Designing a minibinder against a DUF5655 domain-containing protein

The target is a DUF5655 domain-containing protein from the Parcubacteria group.

Target sequence: MRITFQSQENIQNIMRHCGYFFIKQEQNELAFVRPLSSAGSGYPRFHIYVNMEKFPHETQINLHLDQKKPVYRGTTAHSGEYEGEIVEKETKRIKQILGL

Starting binder: QLSLKEMKRGMVAFIKDEAEETDDPKEFIEIIKNLAESFDYWDFDEYPEGDTLRSIKNVIKKYYKKFKKSGDVDKKTLKDQISELEKLVKKLN

The two are predicted to dock like this:
């Protein structure tokens, strides 16, 4: 799921307000995560890649649900639908926080 | 308010998950460094919890220095970091 917006605000502040923890930066791409559970295993978790190549004219947030292990064959159909709903809800939450 | 609530909810889980997921101690140590540096964007004086937030930053920096000095992430030191942070996070509103 992709969110595109324009802002001059520091991206680490933006993502912090959304509840995301910074992992690393590689060139113009920053990686963040937000665990779904406060328990010892935070998986599944949201994983965000922010493309800053066109900053400050454009910022691209790419949101994924990150699973720790590959899904077994024959189980992906229902997992894909469930993951789509979770990712869509998180996208709406982020947009509301950003005022988009 | 949202960032404080999310830090209380997720910071310890984030550290635990990265420690388990990361095979290379150098990558985990860099993540702990980045976490400590993320507090540079906070204005602690804006929060009644400012002293607690400062203590959290200092604990993360303390354990970053320990991991960096040894070059490894031993289980006891990681457990001690998590224990200290859990106590401080409980003080957040």
């Amino acid at each position: 799921m992709r969110i595109t917006f324009q802002s001059q605000e520091n991206i680490q502040n933006i993502m912090r307000h959304c509840g995301y923890f910074f992992i690393k930066q590689e060139q113009n791409e920053l990686a963040f995560v937000r665990p779904l559970s406060s328990a010892g295993s935070g998986y599944p978790r949201f994983h965000i890649y922010v493309n800053m190549e066109k900053f400050p004219h454009e910022t691209q947030i790419n949101l994924h649900l990150d699973q720790k292990k590959p899904v077994y064959r024959g189980t992906t159909a229902h997992s894909g639908e469930y993951e789509g709903e979770i990712v869509e809800k998180e996208t709406k939450r982020i947009k509301q926080i950003l005022g988009l | 308010q949202l960032s404080l609530k999310e830090m209380k909810r997720g910071m310890v889980a984030f550290i635990k998950d990265e420690a388990e997921e990361t095979d290379d101690p150098k990558e985990f140590i860099e993540i702990i460094k980045n976490l400590a540096e993320s507090f540079d964007y906070w204005d602690f004086d804006e929060y009644p919890e400012g002293d607690t937030l400062r203590s959290i930053k200092n604990v993360i920096k303390k354990y970053y220095k320990k991991f960096k000095k040894s070059g490894d992430v031993d289980k006891k030191t990681l457990k001690d970091q998590i224990s200290e942070l859990e106590k401080l996070v409980k003080k957040l509103n």

All structures here are models, and every effect on binding is computed from them rather than measured.

The first variant alters the binder's first helix, with glutamine in place of Arg9, tyrosine in place of Phe14, valine in place of Asp17 and threonine in place of Glu18. Arg9 and Asp17 hydrogen-bond to the target backbone at Pro35 and Gly42, respectively. Phe14 rests on target Phe21 and Val33, and Glu18 forms a salt bridge with target Arg45. Predicted binding is greatly reduced. No reliable pose emerges, and the loss cannot be assigned to any one replacement.

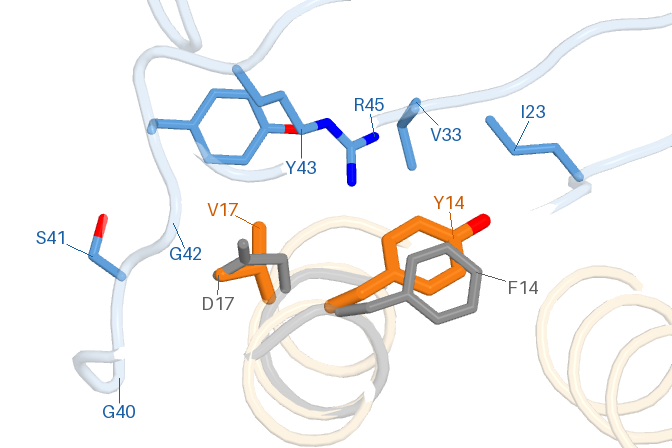
Tyrosine in place of Phe14 and valine in place of Asp17, overlaid on the earlier pose, with old side chains gray, new ones orange and target residues, including Val33 and Tyr43, blue. Only one of the repeated predictions is pictured each time, with dashes for its possible hydrogen bonds; the text goes by what most predictions agree on, which may be fewer bonds.

Again from the starting design, methionine in place of Arg9 removes a side chain that bonds to target Pro35 but lies near the like charge of target Arg34. Computed binding goes down sharply, and the binder cannot be placed with confidence. Methionine cannot donate that hydrogen bond, so polarity may matter more here than relief of repulsion.

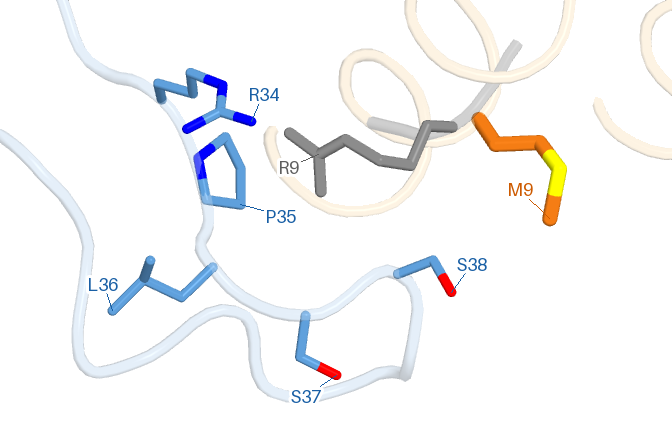
Methionine in place of Arg9, overlaid on the earlier pose near target Arg34, Pro35 and Ser38.

In the second helix, lysine in place of Glu37 reverses a charge that has no lasting contact with the target. Predicted binding is improved, and this variant becomes the running best. The lysine finds no steady partner either, so contacts do not explain the gain.

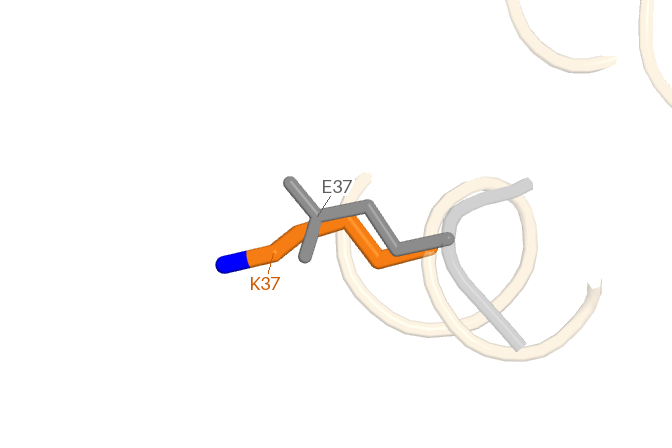
Lysine in place of Glu37, with no target residue near enough to show.

The next variant has glutamine in place of Glu6, tyrosine in place of Phe14 and isoleucine in place of Glu18. The glutamates pair with target Arg34 and Arg45, while Phe14 covers target Phe21, Ile23 and Val33. The combination is expected to reduce affinity greatly. It yields no dependable pose, though losing the salt bridges or adding a hydroxyl over a nonpolar patch could be costly.

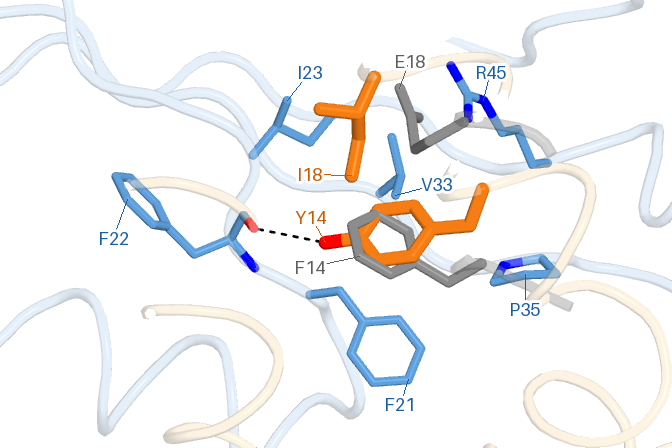
Tyrosine in place of Phe14 and isoleucine in place of Glu18, near target Phe21, Val33 and Arg45.

Tyrosine in place of Met7 enlarges a first-helix residue that only grazes target Phe21. Computed binding goes down. The ring does settle against Phe21, but binder Ser3 loses its hydrogen bond to target Arg16, and binder Glu6 leaves target Gly19. In this setting, the extra bulk may unsettle its neighbors.

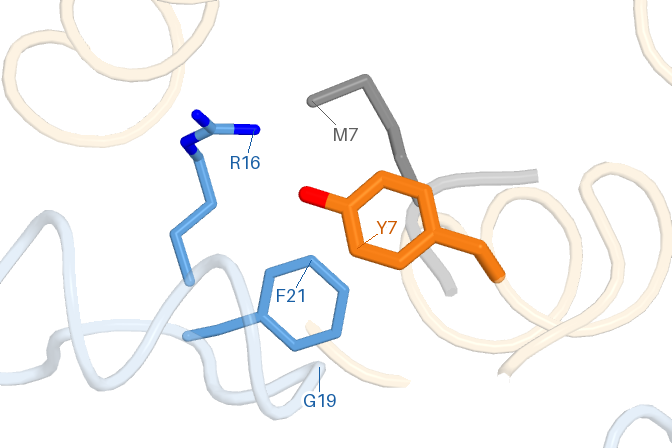
Tyrosine in place of Met7, near target Arg16, Gly19 and Phe21.

Tyrosine in place of Met7 is then combined with phenylalanine in place of Lys8, asparagine in place of Ser38 and phenylalanine in place of Trp42. Binder Lys8 and Ser38 have no steady partners, while Trp42, in a loop, leans on target Arg16. Predicted binding is greatly improved, and all four replacements enter the running best.

The binder shifts, giving up the salt bridge from its Glu6 to target Arg34. Tyr7 now spreads across target Arg16, Gly19, Tyr20 and Phe21. From the second helix, Asn38 meets target Phe21 and Phe22 and hydrogen-bonds to the Phe22 backbone. Phe42 stays on target Arg16, and Phe8 makes no stable contact. A better-seated ring and an amide matched to the target's strand plausibly help, but no single replacement can be credited.

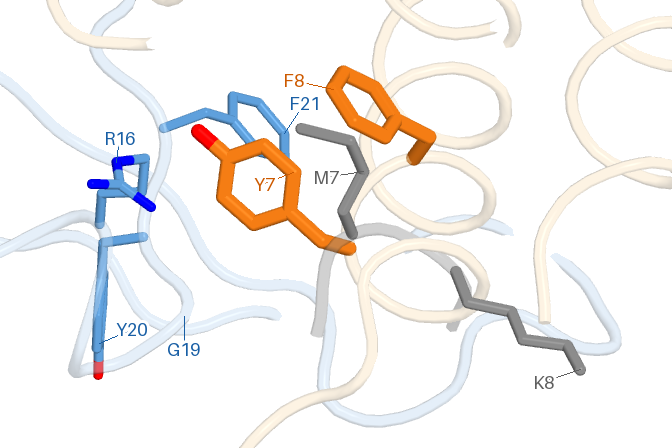
Tyrosine in place of Met7 and phenylalanine in place of Lys8, with target Arg16, Gly19, Tyr20 and Phe21.

Next come valine in place of Leu2, lysine in place of Arg9 and aspartate in place of Asn38. Leu2, near the binder's amino terminus, touches target Gly19, Arg9 now touches target Ser38, and Asn38 lies against target Phe21 and Phe22. Computed binding goes down steeply. Val2 and Lys9 retain their partners, while Asp38 keeps the backbone bond but loses Phe21. A negative charge beside aromatic rings is one possible cause.

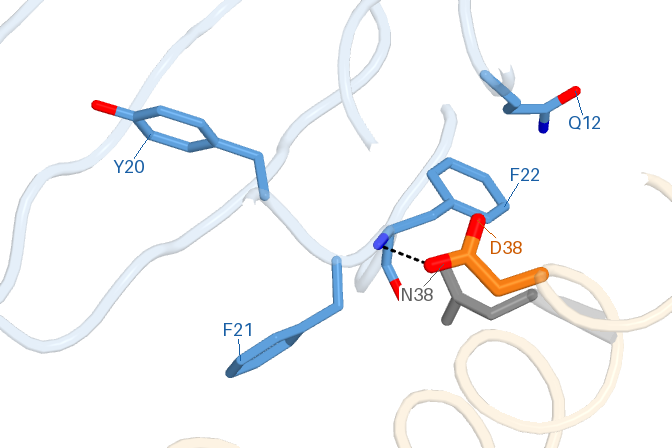
Aspartate in place of Asn38, near target Phe21 and Phe22.

Leucine in place of Phe42 changes the loop residue resting on target Arg16. Predicted binding is essentially unchanged, and Phe42 stays. Leucine makes the same contact, suggesting that an aromatic ring is unnecessary here.

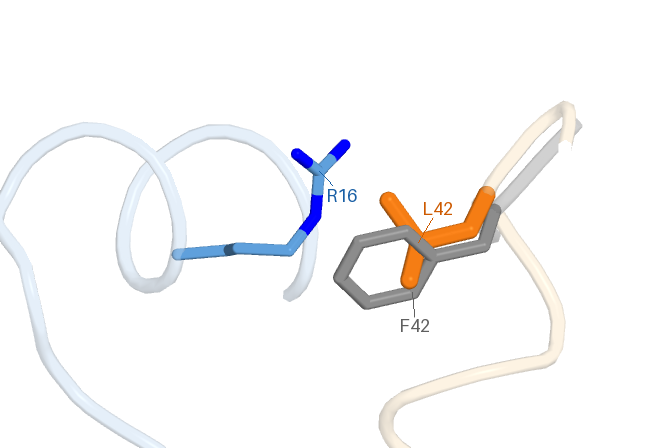
Leucine in place of Phe42, beside target Arg16.

Another variant puts histidine in place of Tyr7, threonine in place of Ala13, aspartate in place of Asn34 and arginine in place of Tyr41. Tyr7 covers the patch around target Tyr20, Ala13 skims the target loop at Ser41, Asn34 bonds to the backbone of target Ile23, and Tyr41 meets target Asn10, Gln12 and Asn13. These replacements are expected to reduce affinity substantially. Without a trustworthy pose, the cause remains unresolved.

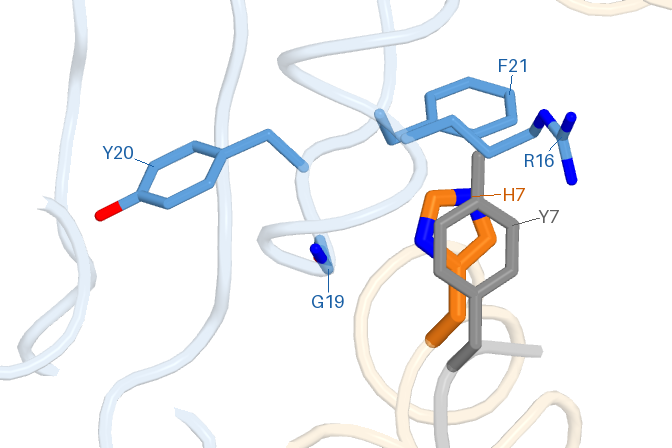
Histidine in place of Tyr7, with target Arg16, Gly19, Tyr20 and Phe21.

Isoleucine in place of Gly10 adds a branched side chain where the first helix brushes target Phe21, Pro35 and Ser38. Predicted binding is much reduced. Isoleucine presses against Pro35 and Ser38, but binder Glu21 loses its hold on target Tyr43. Glycine probably allows a close approach that the larger residue obstructs.

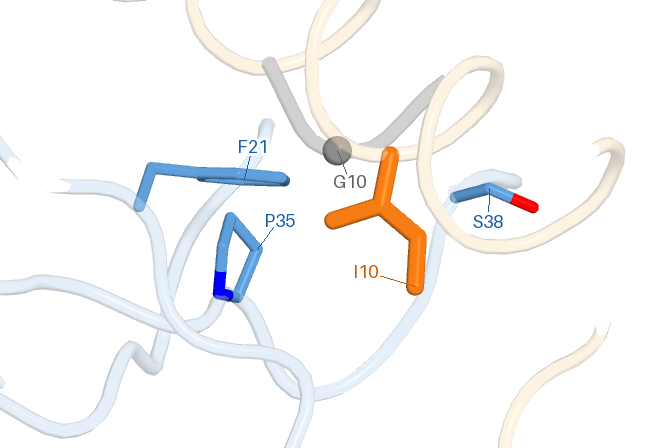
Isoleucine in place of Gly10, near target Phe21, Pro35 and Ser38.

Phenylalanine in place of Tyr41 removes the hydroxyl from a second-helix ring touching target Asn10, Gln12 and Asn13. Computed binding holds about level, and tyrosine is retained. Only the Asn13 contact disappears, so the hydroxyl seems to contribute little.

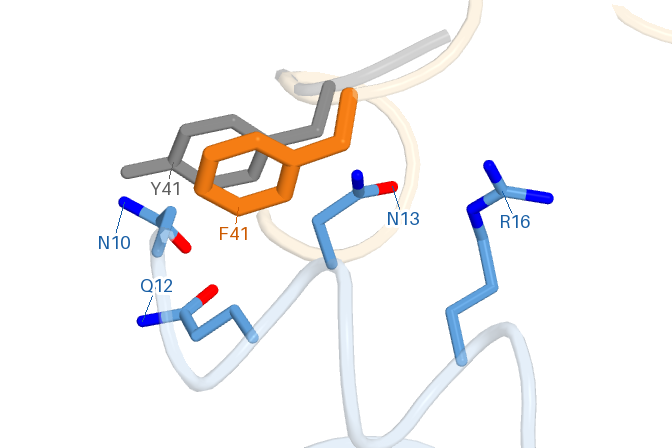
Phenylalanine in place of Tyr41, near target Asn10, Gln12 and Asn13.

The first helix next receives leucine in place of both Tyr7 and Phe14, and asparagine in place of Asp17. The two rings cover target Phe21 and its surroundings, while Asp17 bonds to the backbone of target Gly42. Predicted binding is strongly reduced. Leu7 reaches only target Gly19 and Phe21, Leu14 keeps only target Val33, and Asn17 bonds to the backbone of target Ser41 instead. The leucines may cover too little surface, although the effect of Asn17 cannot be separated.

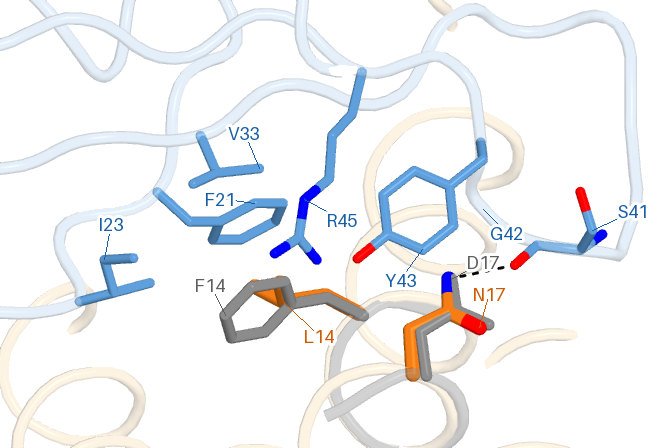
Leucine in place of Phe14 and asparagine in place of Asp17, near target Val33, Ser41 and Tyr43.

Phenylalanine in place of Met11 is tried with isoleucine in place of Glu18, leucine in place of Ala36 and serine in place of Asn38. Met11 and Asn38 touch target Phe21, Glu18 pairs with target Arg45, and Ala36 has no regular partner. Computed binding goes down. Phe11 and binder Ser38 still reach Phe21, and the serine bonds to the backbone of target Phe22, but Ile18 scarcely meets Arg45. The missing salt bridge may contribute, as may the withdrawal of binder Tyr7 from target Arg16 and Tyr20.

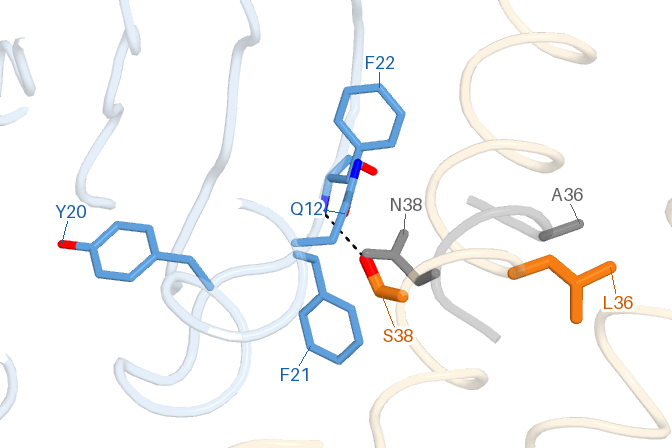
Serine in place of Asn38 and leucine in place of Ala36, with target Phe21 and Phe22.

Glutamate in place of Tyr47 alters a loop residue that hydrogen-bonds to target Arg16. Predicted binding is about the same, so Tyr47 remains. Despite its complementary charge, glutamate forms no lasting contact, which suggests that the original bond is dispensable.

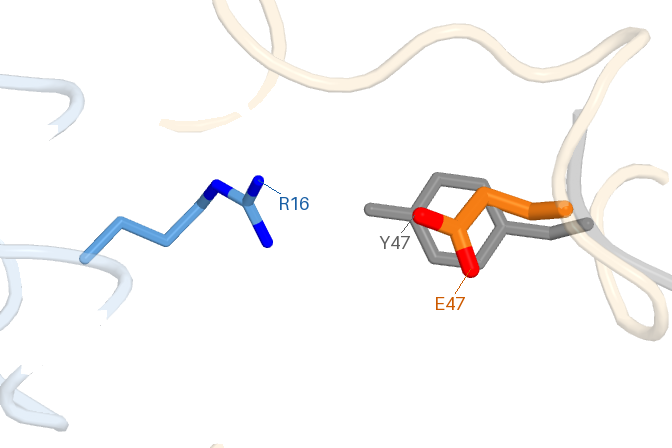
Glutamate in place of Tyr47, with target Arg16.

A further variant has threonine in place of Asp17, tryptophan in place of both Glu21 and Asn34, and aspartate in place of Phe42. Asp17 and Asn34 bond to the target backbone, Glu21 engages target Tyr43 and Arg45, and Phe42 touches target Arg16. This set is expected to reduce affinity severely. The pose moves, both backbone bonds vanish, and Asp42 finds no partner. Trp21 lies on target Tyr43 and Lys68, and Trp34 on target Phe22 and Phe32, but their bulk apparently cannot make up for the lost polar interactions.

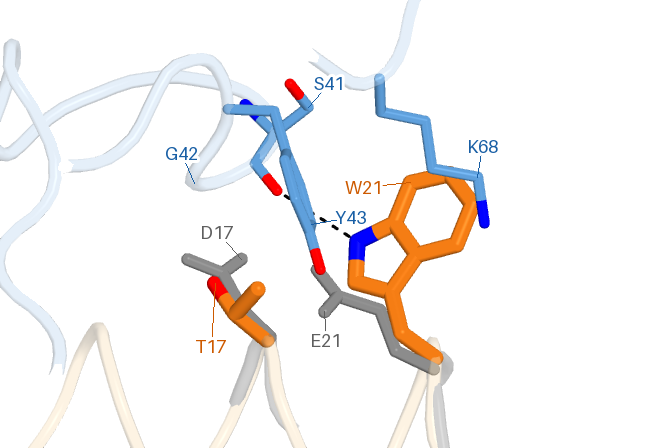
Tryptophan in place of Glu21 and threonine in place of Asp17, near target Gly42, Tyr43 and Lys68, with the old binder overlaid on the new pose.

Glutamine in place of Arg9 is now tried alone, where arginine rests against target Ser38. Computed binding hardly moves, and arginine is kept. Glutamine preserves the contact and adds a hydrogen bond to that serine, so a neutral polar residue seems sufficient in this pose.

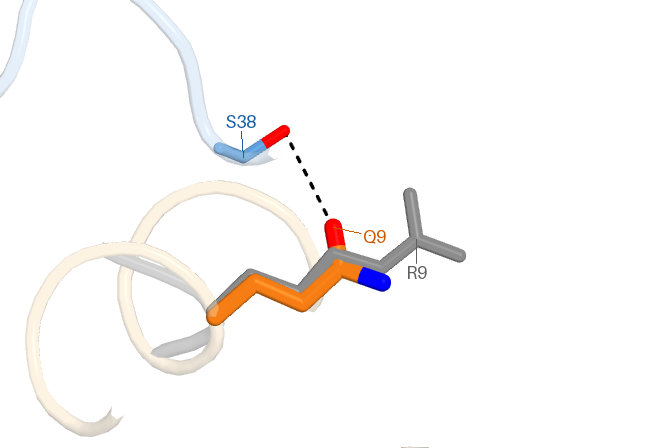
Glutamine in place of Arg9, beside target Ser38.

Leucine in place of Ile31 comes with valine in place of Ile60 and proline in place of Asp74. Ile31, in the second helix, just reaches target Ile23. The other two, in the third helix and a loop, have no steady target contacts. Predicted binding is improved, and all three are carried forward. Leu31 sits more fully against Ile23, perhaps because its branching fits better, although Val60 and Pro74 could act indirectly through the binder's fold.

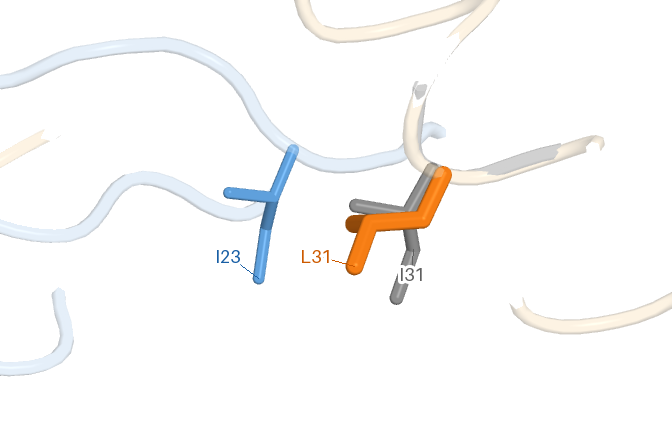
Leucine in place of Ile31, beside target Ile23.

This variant is the best overall, with predicted binding greatly improved over the start. It carries Tyr7, Phe8, Leu31, Lys37, Asn38, Phe42, Val60 and Pro74, and its interface is modelled with confidence.

Final binder: QLSLKEYFRGMVAFIKDEAEETDDPKEFIELIKNLAKNFDYFDFDEYPEGDTLRSIKNVVKKYYKKFKKSGDVPKKTLKDQISELEKLVKKLN

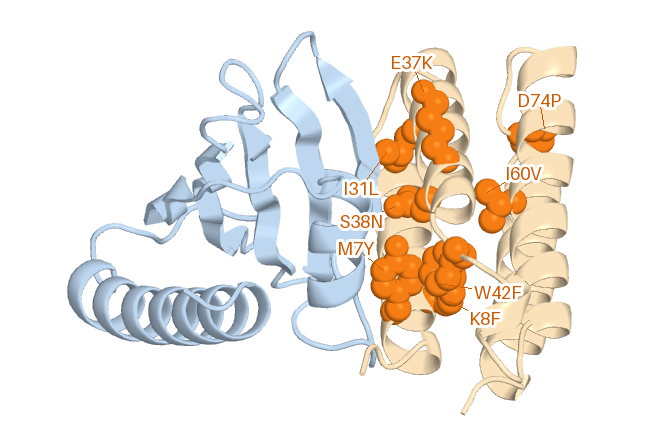
The final complex, with the target pale blue, the binder pale orange and side chains that differ from the start as orange spheres.

The predictions favor a binder that covers target Phe21, Ile23 and Val33 with largely nonpolar side chains: Tyr7 and Phe14, supported by Met11, Leu31 and Leu35. Tyr7 is favored only in combination, in the shifted pose. Neutral amides at binder positions 34 and 38 suit the backbone of target Ile23 and Phe22. Alongside, binder Asp17, Glu18 and Glu21 supply acidic partners for target Gly42, Tyr43, Arg45 and Lys68.

The models also favor glycine at binder position 10 and arginine or glutamine at 9, while tolerating some change at 41, 42 and 47. They argue against bulk at 10 and methionine at 9. Less certainly, because those replacements come in groups, they argue against shrinking the central rings, removing the acidic cluster or placing negative charge against the target's strand.